User: The target is a DUF4180 domain-containing protein from Cytophagales.

Target sequence: MQVVLDSANINICYDPARKRLYQTWKGYLSVEEFIIAIDISLEYFRKHDINSILSDTTDQAVLAKEGSDYAARVTQEMVKLGLEKIAFVMPKSFFAKLAVEDYTRNTHGRMVGHFSTREEADNWLDKIN

Starting minibinder sequence: SALDELFDEAEDYEPSPFSEEELAAKFAKMKVDFMGMGFDEKVEYLVENLGMPESLAEKLIDLFEDEGLSDEEMVDGTMDFVMYKLNQ

Predicted complex (target, then binder):
Amino acid sequence: MQVVLDSANINICYDPARKRLYQTWKGYLSVEEFIIAIDISLEYFRKHDINSILSDTTDQAVLAKEGSDYAARVTQEMVKLGLEKIAFVMPKSFFAKLAVEDYTRNTHGRMVGHFSTREEADNWLDKIN
Amino acid sequence: SALDELFDEAEDYEPSPFSEEELAAKFAKMKVDFMGMGFDEKVEYLVENLGMPESLAEKLIDLFEDEGLSDEEMVDGTMDFVMYKLNQ
């Protein structure tokens, strides 16, 4: 597993064996910080063989809708690059949950899964193929 | 969308006159005061106690009601929203 980004509010790791990005979001992120993290994730899709994302939003705070809209648009590009499934570990925050739900509505529902734990999310993503 | 309208309306809201300690005390009191209030009472409460513009408070409570939140959940959601604005 390779560290792609590690900051106070975002950690991104790449597992080449699973063809997976792991995103962990914590606390408050500005829209700018969120967009940068999404762009770094997209860059990894362009350079590596990746087919799944685990996005852990458990401790994510409020994010402005501009951020979730951007993520949905970038997801369309990631699908062209091989993305098959995205698993969310769901947030406790009401507004963060709405952002994930809004993202899910703007994406093909079969490719998005919502889970209570990272283990459940990983197991679901392991069923690719 | 309702969420787009909320964040557009929130652009000018600044909770910064209040310290984090002041806000924590306000939210503790709100957990008691908010229970059983109707829509108009909740809106007035947010305006008077958190300095929230009336149109923003209306949109926030509307969103909470549309999503079926309990009064306690509305307090938690308000706290999340105000703390988000404080940290911008």

Reply: Every structure and every effect on binding here is a computational prediction, not a measurement.

User: With L69I+N87D+Q88D, does the binder become less sticky toward the target?

Reply: Yes, it is predicted to be less sticky. Loop residue I69 still rests on the target's F94, but D87 in helix 5 loses the contact with target Y28, and position 88 stays off the target. That lost contact may contribute. The starting design remains the template for further edits.

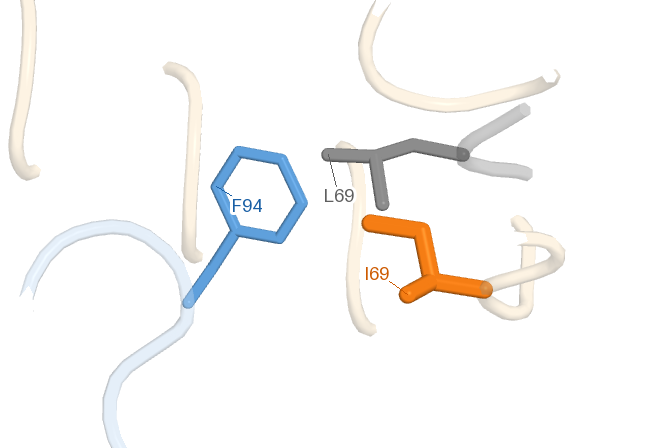
L69I beside target F94, with the old side chain gray, the new one orange and target residues blue. Here and below, any dashes link polar atoms that lie close in one sampled model; some don't hold up in repeat predictions, and the text doesn't count them.

User: How does G77V+N87H compare with the template in affinity?

Reply: Its predicted affinity falls short. In helix 5, G77 only grazes target F95, whereas valine presses against both F94 and F95. However, H87 leaves target Y28, and binder D4 approaches the similarly charged target D102. The template stays.

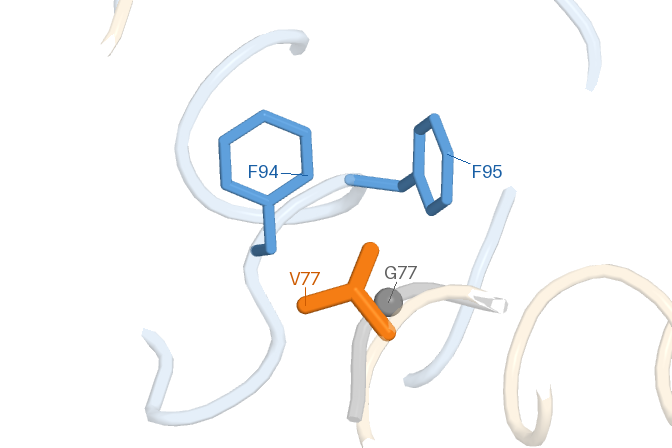
G77V with target F94 and F95.

User: Estimate whether D80E+F81I improves, impairs or maintains binding.

Reply: It likely improves binding, and becomes the template. In helix 5, E80 keeps the aspartate's hydrogen bond to target S93, packs against S93, F94 and F95, and adds hydrogen bonds to the backbone of the latter two. Glutamate's extra carbon plausibly brings its carboxylate within reach of backbone NH groups at the start of that target helix. I81 preserves the contact with target F95, and its share of the gain cannot be separated.

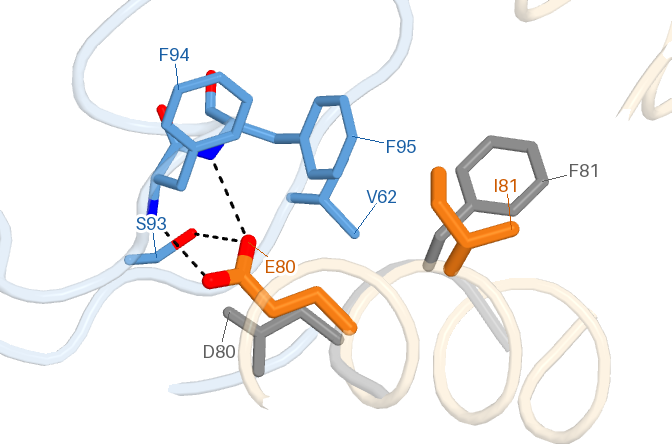
D80E and F81I with target V62, S93, F94 and F95.

User: What happens to binding if we go with D4R+M83W+Y84V?

Reply: Predicted binding gets much weaker, so the template is unchanged. R4 in helix 1 gains a salt bridge to target D69, and V84 still touches target V62. But W83 loses methionine's contact with target Y28, as does binder N87. The salt bridge apparently cannot offset the other changes.

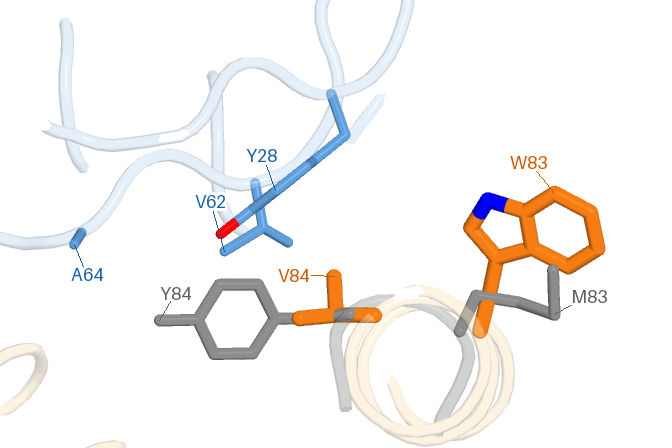
Y84V and M83W with target Y28, V62 and A64.

User: Does F7L+F64M strengthen the binder's hold on the target?

Reply: Yes, the modelled hold is stronger, and both edits carry forward. L7 in helix 1 only brushes target V62 and L63, where phenylalanine packed on V62. M64 in helix 4 keeps target F95 but here loses F94. Elsewhere, binder S1 gains a hydrogen bond to target D102, and binder L3 reaches target A99. Removing two bulky rings may let helix 1 settle more favorably.

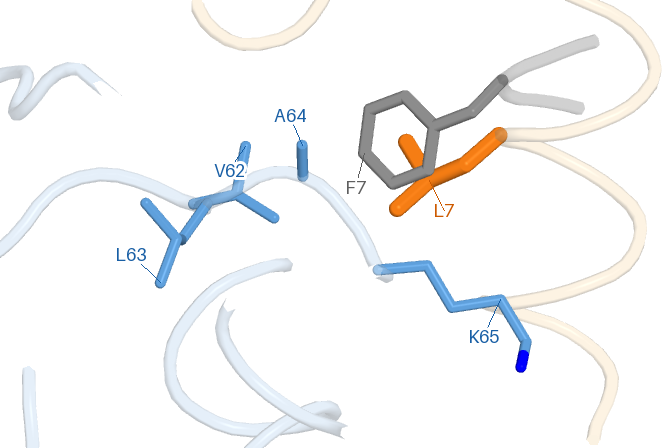
F7L with target V62, L63, A64 and K65.

User: Does L6V+L60S+G77A make the binder less sticky?

Reply: No, it is predicted to be stickier, and this becomes the template. V6 in helix 1 retains target F95, while S60 in helix 4 gives it up. A77 adds a methyl group against target F94. Alanine also favors a helix more than glycine does, which may help, though no edit is tested alone.

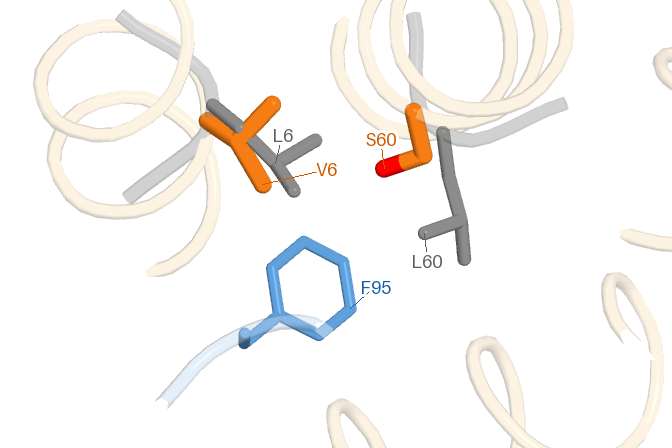
L6V and L60S with target F95.

User: How does the affinity of S1D+E67A+E80L compare with the template's?

Reply: It falls far short in the prediction, with no reliable bound arrangement. Leucine cannot make E80's hydrogen bonds to target S93, F94 and F95. Alanine shortens the helix 4 side chain that lay on target F94 and L98, and aspartate puts a negative charge where S1 bonded to the acidic target D102. Any of these could hurt, and none is kept.

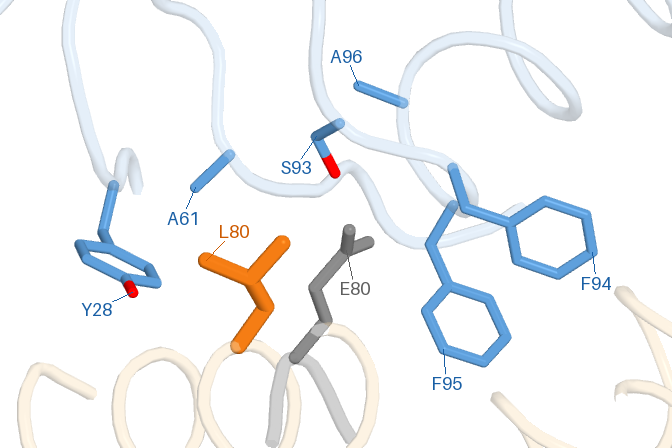
E80L with target Y28, A61, S93, F94, F95 and A96.

User: Would you estimate that D4R+L63F improves, impairs or maintains binding?

Reply: It likely impairs binding severely, so the template stands. R4 again pairs with target D69 but sits near the positive target K65. F63 in helix 4 adds target F95 to leucine's contacts with F94 and L98, while binder M64 loses F94, a contact it has in the template, and binder E67 loses L98. The larger ring may displace its neighbors.

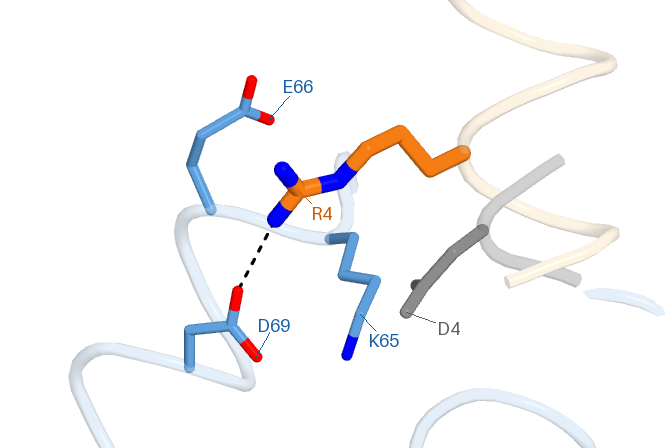
D4R with target K65, E66 and D69.

User: What happens to binding with D4N+A77Q+Y84K?

Reply: Computed binding gets far weaker, and the binder finds no convincing placement. In the template, which stays, D4 lies against target K65, A77 against F94, and Y84 against V62 and A64. The edits remove a charge beside that lysine and put long polar side chains at two nonpolar contacts, all plausible costs.

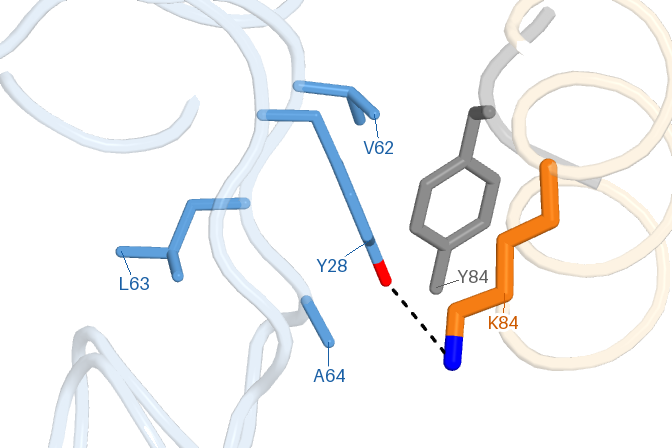
Y84K with target Y28, V62, L63 and A64.

User: Does M64A+L69H strengthen the hold?

Reply: No, the predicted hold is much weaker, and neither edit is kept. Alanine no longer reaches target F94 and F95, both covered by M64. H69 still meets F94 but is more polar than leucine. Together they suggest that these target rings need substantial hydrophobic cover.

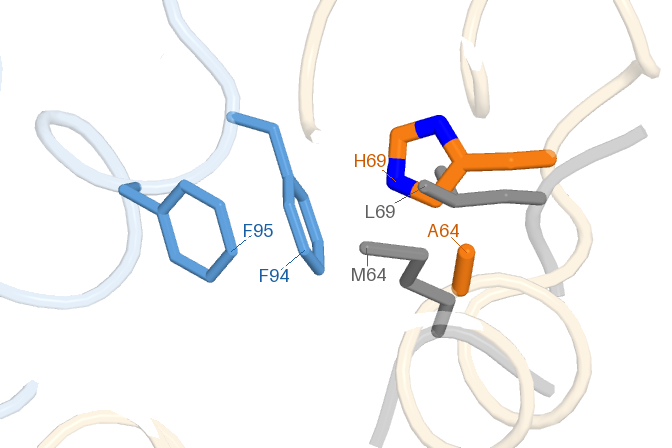
M64A and L69H with target F94 and F95.

User: With E67K+L69F+Y84R, is the binder less sticky?

Reply: Yes, far less sticky by prediction, with no dependable binding position. Lysine might seem a good way to relieve E67's repulsion from target E101. However, the design also enlarges L69 beside target F94 and puts a charge where Y84 covered target V62 and A64. The cause is unresolved, and the template stays.

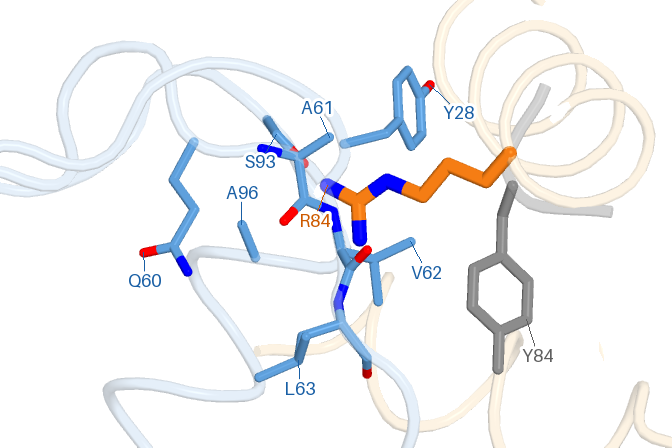
Y84R, laid onto the template's pose, with target Y28, Q60, A61, V62, L63, S93 and A96.

User: Where does M83E+N87H stand against the template in affinity?

Reply: It closely matches the template's predicted affinity and does not replace it. Both helix 5 positions touch target Y28 before and after, so this contact seems to tolerate polar side chains. H87 missed Y28 when paired with G77V, suggesting that its placement depends on the surrounding design.

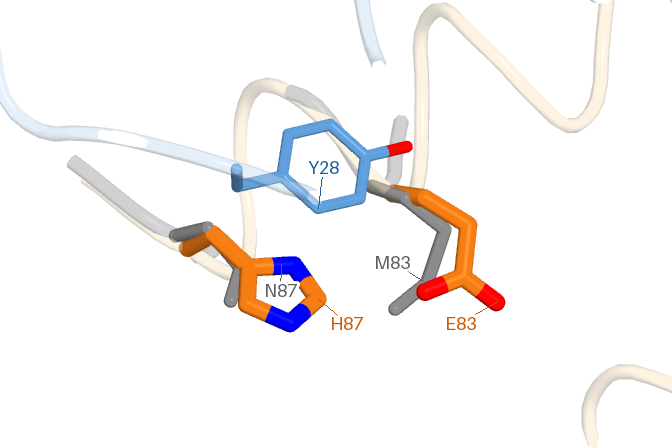
M83E and N87H with target Y28.

User: Estimate whether L69M+I81V+Y84M improves, impairs or maintains binding.

Reply: It likely impairs binding greatly, and is set aside. M69 still touches target F94 and V81 still touches F95, but M84 keeps only V62 of tyrosine's two target partners. Binder L7 shifts from target V62 to K65, and binder M64 loses target F95. Staying hydrophobic is apparently not enough when the shapes change.

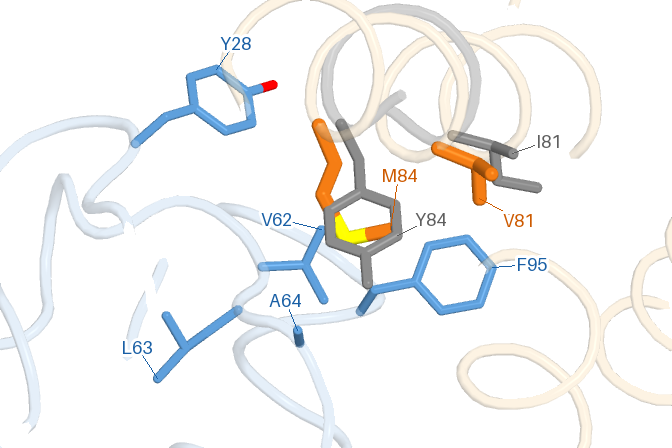
Y84M and I81V with target Y28, V62, L63, A64 and F95.

User: What happens to binding if we choose L3Y+A77E?

Reply: Modelled binding gets much weaker, so the template holds. Y3 in helix 1 keeps leucine's contacts with target F95, L98 and A99 and adds a hydrogen bond to the target L63 backbone. E77 bonds to target S93 and the F94 backbone, the site binder E80 already uses. Two carboxylates may compete there, and binder L7 and E67 also lose packing on target V62 and L98, respectively.

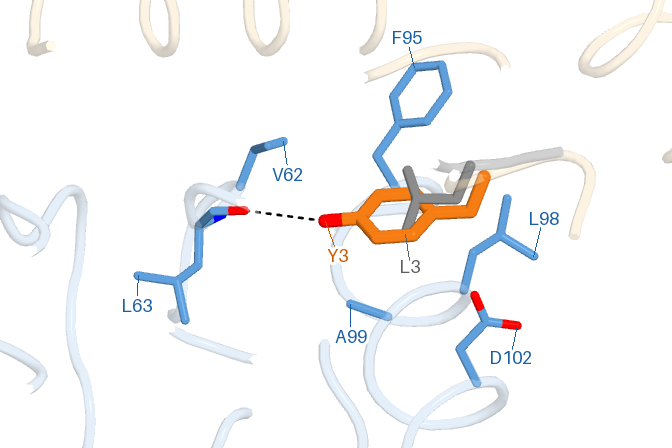
L3Y with target V62, L63, F95, L98, A99 and D102.

User: Does L63A+E80P strengthen the binder's grip?

Reply: No, predicted binding is far weaker, without a trustworthy complex. Alanine removes most of the side chain that covered target F94 and L98. Proline cannot reproduce E80's hydrogen bonds to target S93, F94 and F95, and may kink helix 5. The template is unchanged.

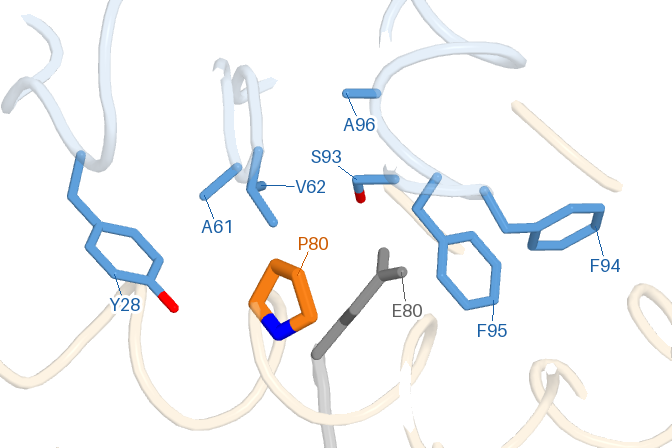
E80P with target Y28, A61, V62, S93, F94, F95 and A96.

User: Does E80V+N87R leave the binder less sticky?

Reply: Yes, it is predicted to be much less sticky, with no settled placement, and the template remains. Arginine replaces the asparagine against target Y28, while valine removes the carboxylate that bonded to target S93, F94 and F95. Leucine, proline and valine at binder position 80 all accompany the same collapse, which points to those hydrogen bonds, although each comes with other edits.

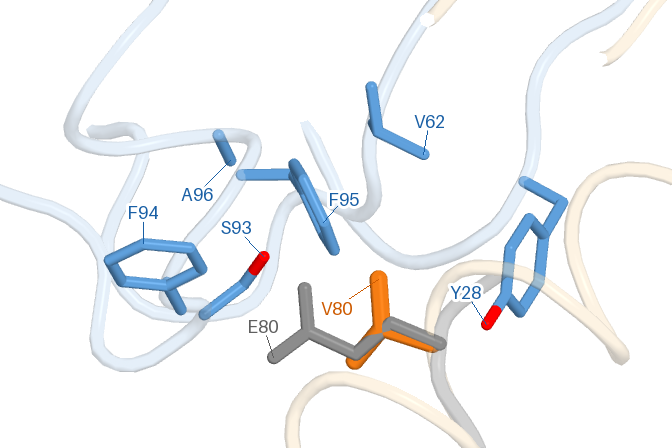
E80V, laid onto the template's pose, with target Y28, V62, S93, F94, F95 and A96.

User: How does E67Q+M83Q compare with the template in affinity?

Reply: The two are computed to be about equal, so the template stays. Q67 keeps the packing on target F94 and L98 without repelling target E101, and Q83 keeps target Y28, though binder V6 loses target F95. Removing the charge at 67 brings no evident gain in this pairing.

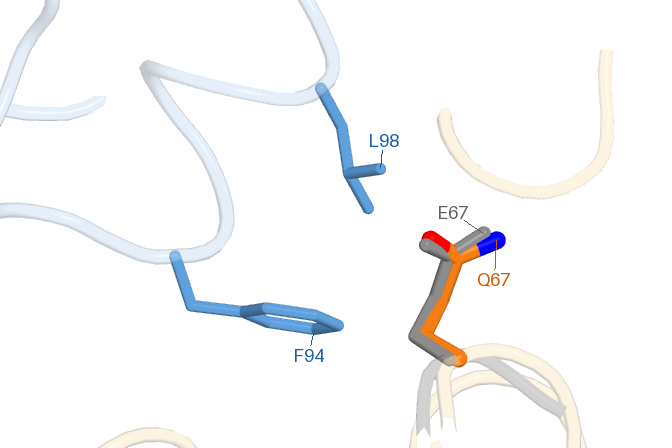
E67Q with target F94 and L98.

User: Is S1V+Y84H expected to improve, impair or maintain binding?

Reply: It likely impairs binding, and is not carried forward. V1, at the binder's tip, loses serine's hydrogen bond to target D102. The smaller ring of H84 touches target V62 but no longer A64, and binder L7 slips off V62. Both ends of the binder thus lose contacts, which may explain the drop.

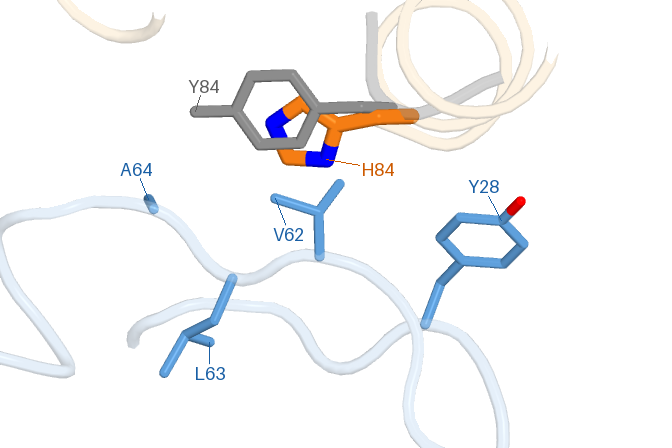
Y84H with target Y28, V62, L63 and A64.

User: What happens to binding with D4N+A77Y?

Reply: Predicted binding gets far weaker, and the template stays. N4 still touches target K65 but lacks the complementary charge. Y77 touches target F94 as alanine did, yet binder V6 and M64 lose target F95, and binder E67 loses target L98. The large ring may wedge the surfaces apart.

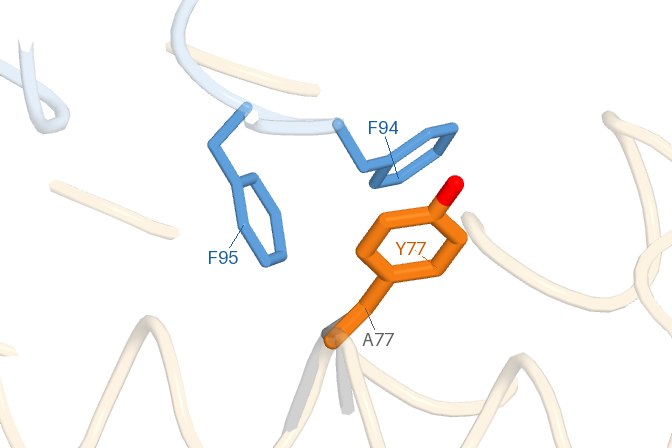
A77Y with target F94 and F95.

User: Which design is best overall, and what does this target want from a binder?

Reply: The best carries L6V+F7L+L60S+F64M+G77A+D80E+F81I. It is predicted to bind far better than the starting design, with a confidently modelled interface.

Final sequence: SALDEVLDEAEDYEPSPFSEEELAAKFAKMKVDFMGMGFDEKVEYLVENLGMPESLAEKSIDLMEDEGLSDEEMVDATMEIVMYKLNQ

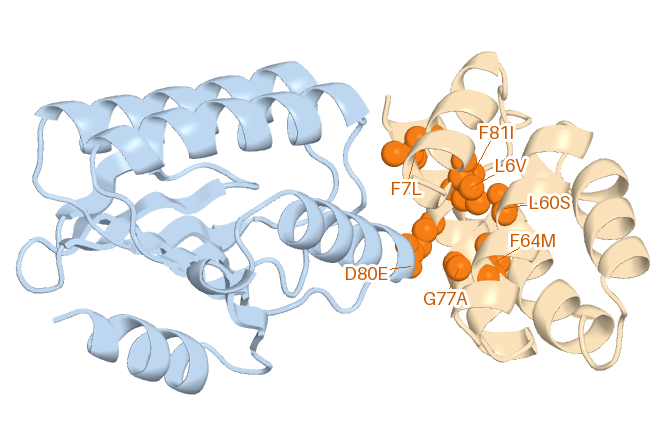
The whole final complex, with the target pale blue, the binder pale orange and side chains that differ from the start as orange spheres.

The predictions favor close hydrophobic cover of target F94, F95 and L98, supplied by binder L3, V6, L63, M64, L69 and I81, with a small alanine at 77. They favor glutamate at binder position 80, hydrogen bonding to target S93 and the F94 and F95 backbone. Binder Y84 covers target V62 and A64, helped at V62 by L7, while binder S1 bonds to target D102 and D4 sits against target K65. Binder positions 67, 83 and 87 appear more forgiving, accepting some polar replacements that preserve their packing.

The predictions disfavor designs that remove the carboxylate at 80, replace Y84 or D4, shrink 63 or 64 to alanine, or put anything larger than alanine at 77. These edits all come in combinations, so their individual costs are inferred. Added salt bridges and hydrogen bonds do not rescue the designs here that lose surrounding packing.